Fitting an antibody to the loops and strands of a cupin

A glutamate on a loop of a cupin domain-containing protein from Bacillaceae sits where the heavy and light chains of our antibody Fv meet. Around it lie a proline, a threonine and more acidic side chains. Every structure and outcome here is computed by a predictive model, and none is measured.

The target sequence: MEIKNISDFTNDNKVLKKVVYRTDYSTTVLVKLAPGGEVAEHNHPKHDIFVQVVGGEVKFVVNGEEHELSKDHLLRLEGHEKVSLQNNTEADATVYIILSKQ

The starting Fv: VH: QVQLVQSGAEVKKPGASVKVSCKASGYDEDTPLTHWVRQAPGQGLEWMGWIHRRRNNTNYAQKFQGRVTMTRDTSISTAYMELSRLRSDDTAVYYCARNIYDPGSYYYYYFAYWGQGTLVTVSS VL: DIQMTQSPSSLSASVGDRVTITCRASQSIKFRLNWYQQKPGKAPKLLIYASSKLESGVPSRFSGSGSGTDFTLTISSLQPEDFATYYCQQSRNLTYTFGQGTKVEIK

Co-folded model of the target and the binder:
Amino acid sequence: MEIKNISDFTNDNKVLKKVVYRTDYSTTVLVKLAPGGEVAEHNHPKHDIFVQVVGGEVKFVVNGEEHELSKDHLLRLEGHEKVSLQNNTEADATVYIILSKQ
Amino acid sequence: QVQLVQSGAEVKKPGASVKVSCKASGYDEDTPLTHWVRQAPGQGLEWMGWIHRRRNNTNYAQKFQGRVTMTRDTSISTAYMELSRLRSDDTAVYYCARNIYDPGSYYYYYFAYWGQGTLVTVSS
Amino acid sequence: DIQMTQSPSSLSASVGDRVTITCRASQSIKFRLNWYQQKPGKAPKLLIYASSKLESGVPSRFSGSGSGTDFTLTISSLQPEDFATYYCQQSRNLTYTFGQGTKVEIK
């Protein structure tokens, strides 16, 4: 059993991207975005992708479509789908991502 | 309540640089960005850019890219704006300002706190 | 950067008049527009945020409307203390651009 607190992952830069847990079948990632922070377009082949916006608001661009998601929004992506993230607000934003091997 | 106190008036020659300070007191955690806005005599307000309170994170208006540098010293709650290669049309009152954001919405922010302004005169 | 065009640049009106000031953005800013009042020698004061939301303590004669690119500030019954310059300001995508201002003079 491993217990961690999101508040312990401090972000002194525009972007924090940190693996939280890794198992044989799953990787979980915490992304913290300061104002203007972004994650470039990418995908995760051979994975199912599950996303929760933990706090703030994040613009997700998936296949050219913009989705502004906020706290408690859940998103599921297929691994071939390309996604980028951007924080266009003055508040910090936090996203938790589960990458599950297919 | 946040209070913003700026450094005093300055007179500069063309080609010089100026560095204006903005010290915050009564600090509120809800105001993460310090903005700089200037106003030439008899003219309108002109946003110059912002700097994050703690992070090395800035955004400058296009007009000032390459001439403006914003920094801060978190140990004394002070933000700085430096404008280089001054010319006479840089004569203005320079304000620091801070936003409030609504905790229930991240879309709505406005300049709630303003410094008293710093007059910078550039004369040849 | 998003450009803001404000109209008119100045106007004269009488106490009791309805005053309308417009602001147009060079691209959509959704509802992310603020209105400020500035009196001579003072820092600007917020009147309206998010296009139409009245700041606490601002008289109800002030109202704002619009979305996308076209926005309006209205003073329903002009008062002597409303002599000032008014600025719109967009705040989309962490950039902040002011209109050039509208000076309102009381006859």

Numbering runs sequentially along each chain. That central glutamate is target Glu90, which starts out hydrogen-bonded to heavy-chain Asn99 and light-chain Tyr96. Each trial mutates the parent, meaning the best design so far, and is judged against it.

Do heavy-chain Pro32His and Arg55Tyr make a better or a worse binder? Prediction: a worse one. In the parent, Pro32 grazes target Glu90, while Arg55 in CDR-H2 forms a salt bridge with target Asp92 and hydrogen-bonds to the backbone of target Asn11 and Asn13. Tyrosine cannot supply that positive charge, a plausible cost, though either mutation could be responsible. The model cannot place the variant reliably.

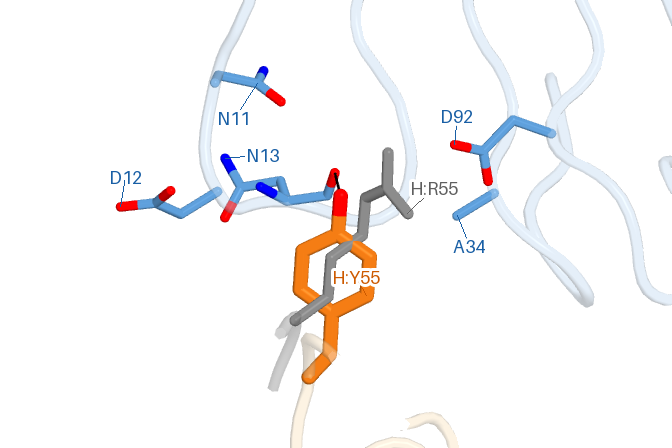
Heavy-chain Arg55Tyr near target Asn11, Asn13 and Asp92, with the old side chain gray, the new one orange and target residues blue. Only one of the repeated predictions is pictured each time, with dashes for its possible hydrogen bonds; the description keeps to bonds found in a majority of the models.

If the binder carried heavy-chain Arg55Lys and light-chain Leu94Glu, would binding get stronger? Prediction: no, it would weaken. Lysine keeps the charge but lacks arginine's broad fan of hydrogen-bond donors. Leu94 in CDR-L3 nestles against target Pro35, Asn88, Thr89 and Glu90, so glutamate there would put one acid beside another. With no dependable pose, both explanations remain inferences.

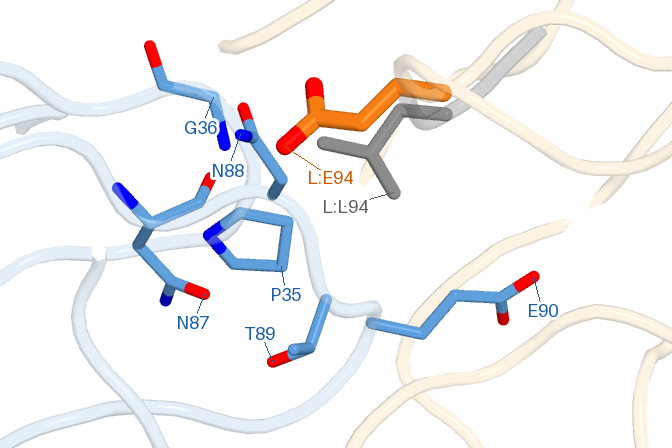
Light-chain Leu94Glu, overlaid on the parent's pose, near target Pro35, Asn88, Thr89 and Glu90.

How do heavy-chain Leu33Trp and Asn57Ser alter recognition of the target? Prediction: recognition worsens. Leu33 in CDR-H1 rests against target Glu90, where tryptophan may be too bulky. Asn57 touches target Lys14 and hydrogen-bonds to the backbone of target Pro35, which a shorter serine might not reach. The variant's placement is too uncertain to tell.

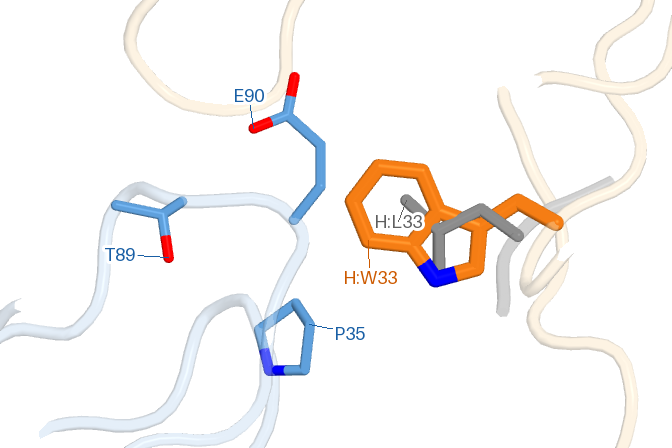
Heavy-chain Leu33Trp near target Pro35, Thr89 and Glu90.

Should I prioritize light-chain Phe31Leu and Arg32Lys? Prediction: yes, binding rises. The contacts do not explain why. Position 31 in CDR-L1 has no consistent contact before or after, and Lys32 drops the salt bridge that arginine makes with target Glu57. Heavy-chain Tyr106 also loses touch with that glutamate. Both mutations enter the parent.

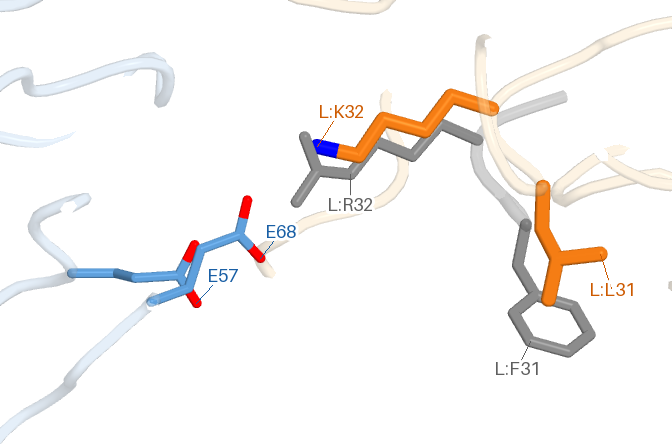
Light-chain Arg32Lys and Phe31Leu with target Glu57 and Glu68.

Is the binder better or worse with heavy-chain Leu33Asp, Tyr106Arg and Tyr109Lys plus light-chain Lys30Tyr? Prediction: much worse, with no trustworthy pose. Aspartate brings negative charge toward target Glu90, and removing Lys30 forfeits a salt bridge with target Glu68. CDR-H3 also loses Tyr106, lying against target Gly56 and Ala91, and Tyr109, against target Thr89 and Glu90. Any of these could contribute.

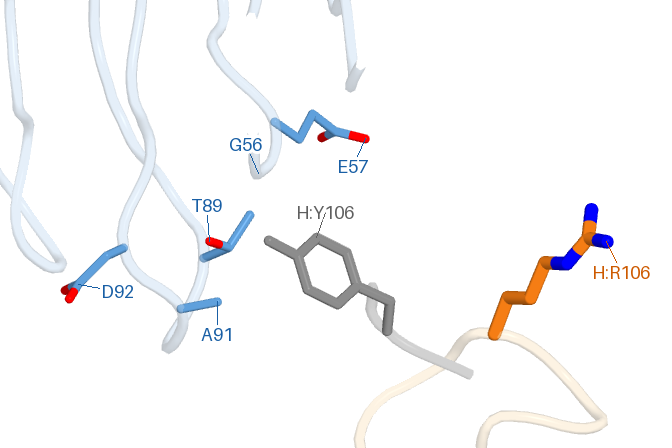
Heavy-chain Tyr106Arg, overlaid on the parent's pose, near target Gly56, Glu57 and Ala91.

Would heavy-chain Asn99Trp, Tyr106Trp and Tyr107Asn with light-chain Tyr96Glu strengthen binding? Prediction: no, it would weaken greatly. Asn99 and Tyr96 both hydrogen-bond to target Glu90, and Tyr107 does so to target Glu57. The variant cannot be docked with confidence. Added bulk and a new acid beside target Glu90 are likely suspects, but nothing separates them.

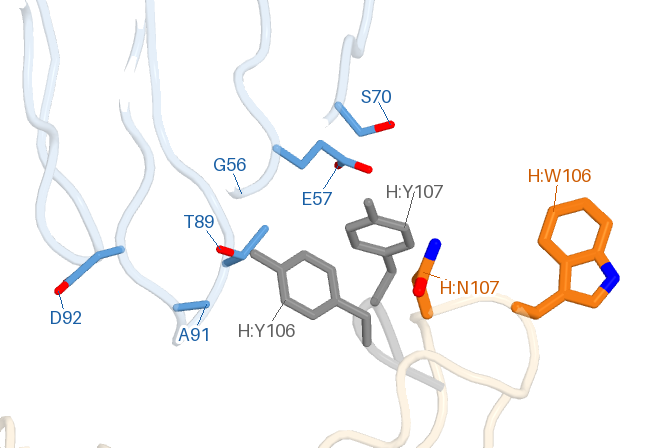
Heavy-chain Tyr107Asn and Tyr106Trp, overlaid on the parent's pose, near target Gly56, Glu57, Thr89 and Ala91.

What do heavy-chain Tyr109Trp and light-chain Leu94Pro do to recognition? Prediction: it worsens sharply. Both original residues press against target Thr89 and Glu90. Tryptophan needs more room than tyrosine, while proline shortens leucine's reach and constrains the backbone. Either might spoil the fit, and no reliable complex emerges.

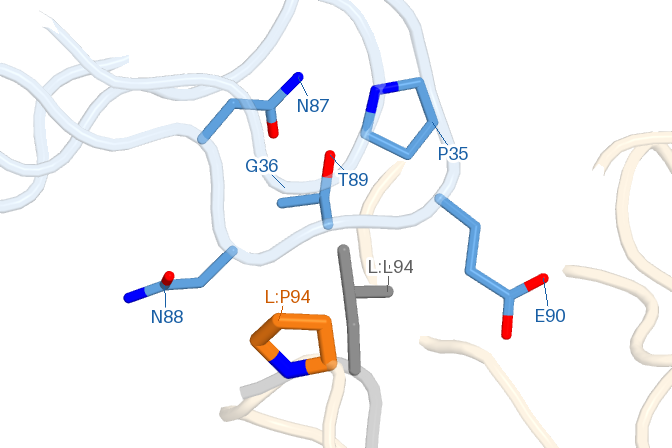
Light-chain Leu94Pro near target Pro35, Asn88, Thr89 and Glu90.

Should I prioritize heavy-chain Arg55His and Tyr109His with light-chain Lys30His and Arg92Asn? Prediction: no, binding falls steeply. Histidine is mostly uncharged at neutral pH, so it is probably a poor stand-in for the salt bridges from Arg55 to target Asp92 and Lys30 to target Glu68. Tyr109's ring changes too, while Arg92 only brushes target Glu66. The pose becomes uncertain, leaving the cause open.

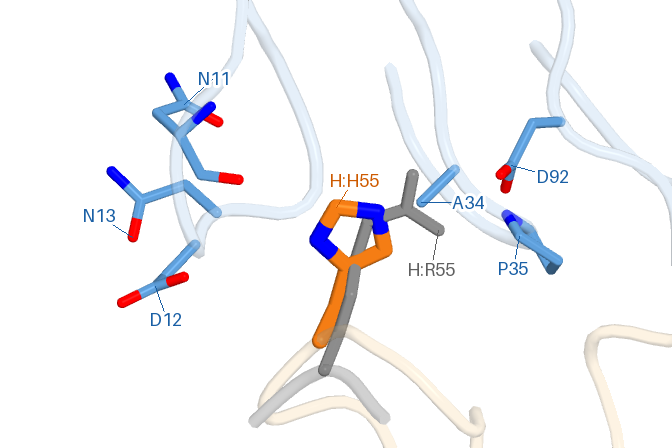
Heavy-chain Arg55His near target Asn11, Ala34 and Asp92.

Does heavy-chain Tyr109Phe alone make a better or a worse binder? Prediction: a worse one. The ring still lies against target Thr89 and Glu90, but the hydrogen bond to the Glu90 backbone disappears. Since only a hydroxyl is removed, that group appears useful in this parent.

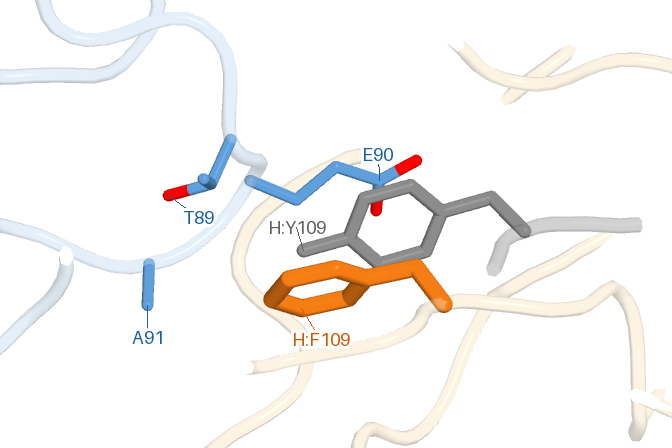
Heavy-chain Tyr109Phe beside target Thr89, Glu90 and Ala91.

With heavy-chain Tyr109Gln and light-chain Arg92Tyr, would binding get stronger? Prediction: yes, it would. Glutamine stays against target Thr89 and Glu90, without the backbone hydrogen bond. Tyr92 turns a glancing contact with target Glu66 into a hydrogen bond. Elsewhere, light-chain Lys32 gains a salt bridge to target Glu57, and heavy-chain Asn99 loses its hydrogen bond to target Glu90. The pair shares the credit and is carried forward.

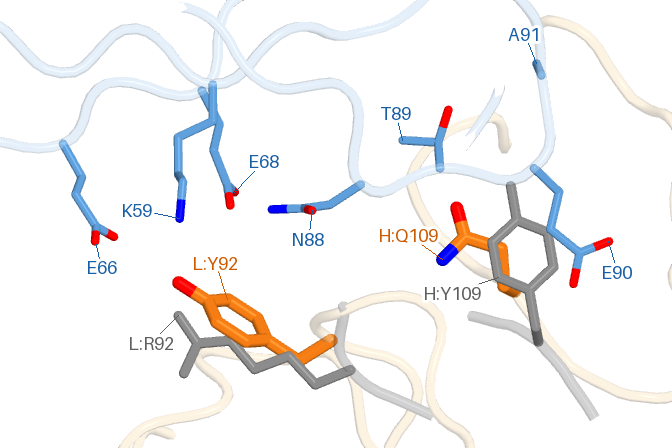
Heavy-chain Tyr109Gln and light-chain Arg92Tyr with target Glu66, Glu68, Thr89 and Glu90.

How does heavy-chain Gln109Lys alter recognition? Prediction: it deteriorates badly, and the model finds no convincing placement. Lysine might seem a natural partner for target Glu90, but glutamine fits against the body of that residue and target Thr89. Perhaps a charge here is too enclosed to stay hydrated and is poorly positioned for a salt bridge.

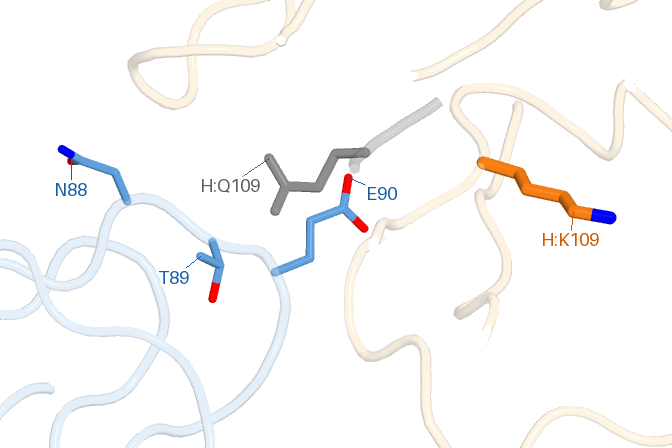
Heavy-chain Gln109Lys, overlaid on the parent's pose, near target Asn88, Thr89 and Glu90.

Are heavy-chain Leu33Gln and light-chain Leu94Asp worth prioritizing? Prediction: no, binding drops a long way. Both leucines flank target Glu90, and Leu94 also covers target Pro35. Polar replacements would give up that greasy contact, and aspartate could repel the glutamate. Without a credible pose, the blame cannot be divided.

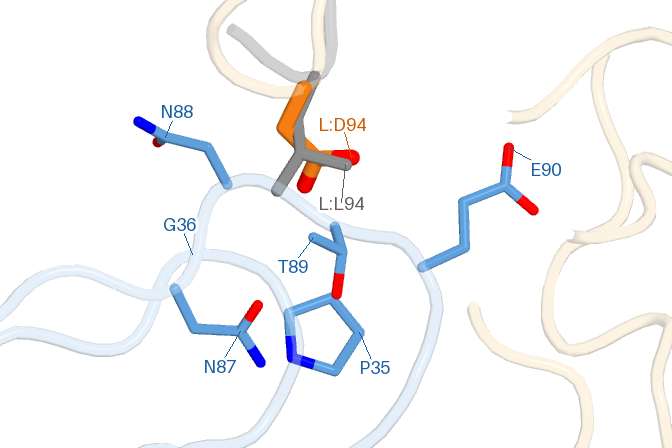
Light-chain Leu94Asp, overlaid on the parent's pose, near target Pro35, Asn88, Thr89 and Glu90.

Do heavy-chain Asn99Ala, Ser105Ile and Tyr107Leu with light-chain Thr95Arg give a better or a worse binder? Prediction: a better one. Ala99 settles against target Glu90, which asparagine only skims in the parent. Ile105 gains a hydrogen bond from its own backbone to target Ser70. Leu107 keeps tyrosine's contact with target Glu57, adds target Gly56 and Thr89, and bonds to Glu57 through its backbone. Position 95 remains without a lasting contact.

Nearby, heavy-chain Gln109 now hydrogen-bonds to the backbone of target Asn88 and Glu90, while heavy-chain Tyr106 leaves target Gly56. This suggests a reseated CDR-H3, though no single mutation can claim the gain. All four join the parent.

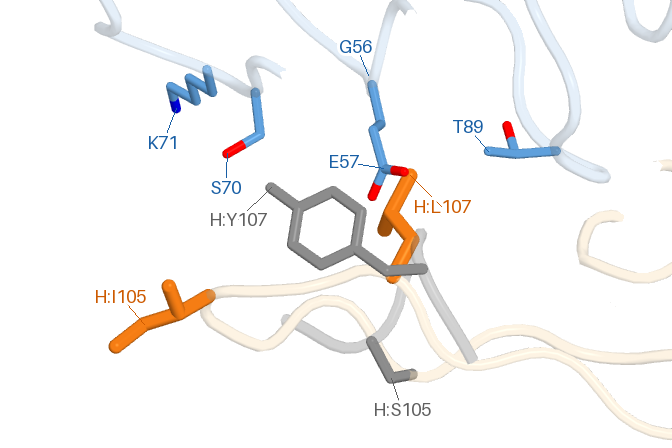
Heavy-chain Tyr107Leu and Ser105Ile with target Gly56, Glu57, Ser70 and Thr89.

If the binder carried heavy-chain Gln109Phe, would binding strengthen? Prediction: yes, it would. Phenylalanine gives up glutamine's backbone hydrogen bonds but spreads across target Thr89, Glu90 and Ala91. Heavy-chain Tyr106 gains contact with target Glu57 and Glu68, including a hydrogen bond to the latter's backbone, although some neighboring contacts fade, such as heavy-chain Ala99 with target Glu90.

Earlier, phenylalanine loses to tyrosine at this position; here it beats glutamine in an altered loop. The comparisons differ, and tyrosine is untested in this setting. The mutation is kept.

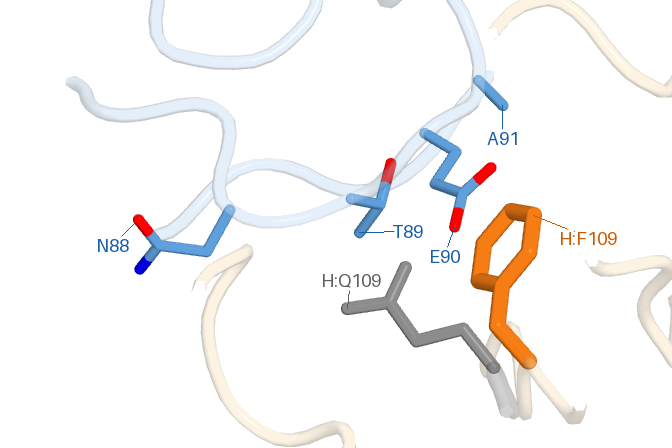
Heavy-chain Gln109Phe beside target Asn88, Thr89, Glu90 and Ala91.

How do heavy-chain Pro32Tyr and Tyr106Trp with light-chain Tyr92Pro and Asn93Lys alter recognition? Prediction: it worsens greatly. In the parent, Pro32 touches target Glu90, Tyr106 spans target Glu57, Glu68, Ser70 and His73, Tyr92 hydrogen-bonds to target Glu68, and Asn93 grazes target Asn88. Replacing both tyrosines may disrupt the hold around Glu68, but the variant has no secure pose to confirm it.

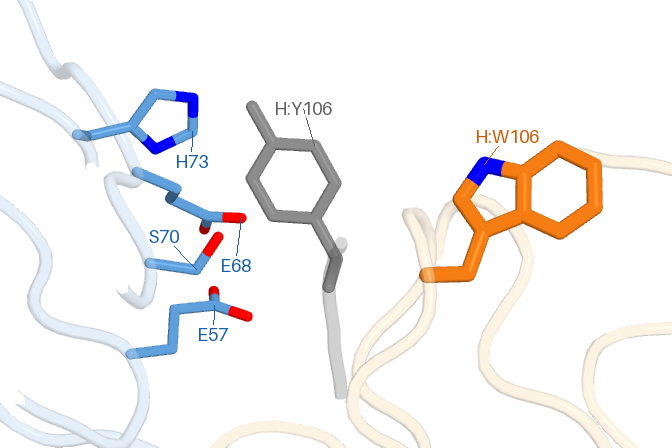
Heavy-chain Tyr106Trp near target Glu57, Glu68, Ser70 and His73.

The best design overall carries heavy-chain Asn99Ala, Ser105Ile, Tyr107Leu and Tyr109Phe, with light-chain Phe31Leu, Arg32Lys, Arg92Tyr and Thr95Arg. It is predicted to be far better than the start, with moderate confidence in its interface.

Its sequence: VH: QVQLVQSGAEVKKPGASVKVSCKASGYDEDTPLTHWVRQAPGQGLEWMGWIHRRRNNTNYAQKFQGRVTMTRDTSISTAYMELSRLRSDDTAVYYCARAIYDPGIYLYFYFAYWGQGTLVTVSS VL: DIQMTQSPSSLSASVGDRVTITCRASQSIKLKLNWYQQKPGKAPKLLIYASSKLESGVPSRFSGSGSGTDFTLTISSLQPEDFATYYCQQSYNLRYTFGQGTKVEIK

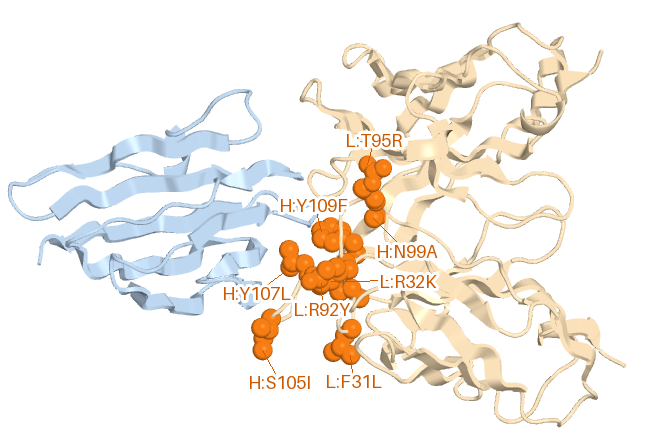
The whole final complex, with the target pale blue, the binder pale orange and side chains that differ from the start as orange spheres.

The predictions favor surrounding target Glu90 with uncharged side chains: heavy-chain Pro32, Leu33 and Phe109 and light-chain Leu94 for close contact, with heavy-chain His35 and light-chain Tyr96 for hydrogen bonds. Beside target Pro35, the favored design keeps heavy-chain His52 and Asn57. Along the target's strands, it uses the backbones of heavy-chain Ile105 and Leu107 and the tyrosines at heavy-chain 106 and light-chain 92.

Positive charge appears best placed on the outlying acids, with heavy-chain Arg55 meeting target Asp92, and light-chain Lys30 and Lys32 meeting target Glu68 and Glu57. The predictions argue directly against lysine at heavy-chain 109. They also discourage acids or tryptophans crowded around target Glu90 and the replacement of heavy-chain Arg55 or light-chain Leu94, though those warnings rest on mutations tested only in combination.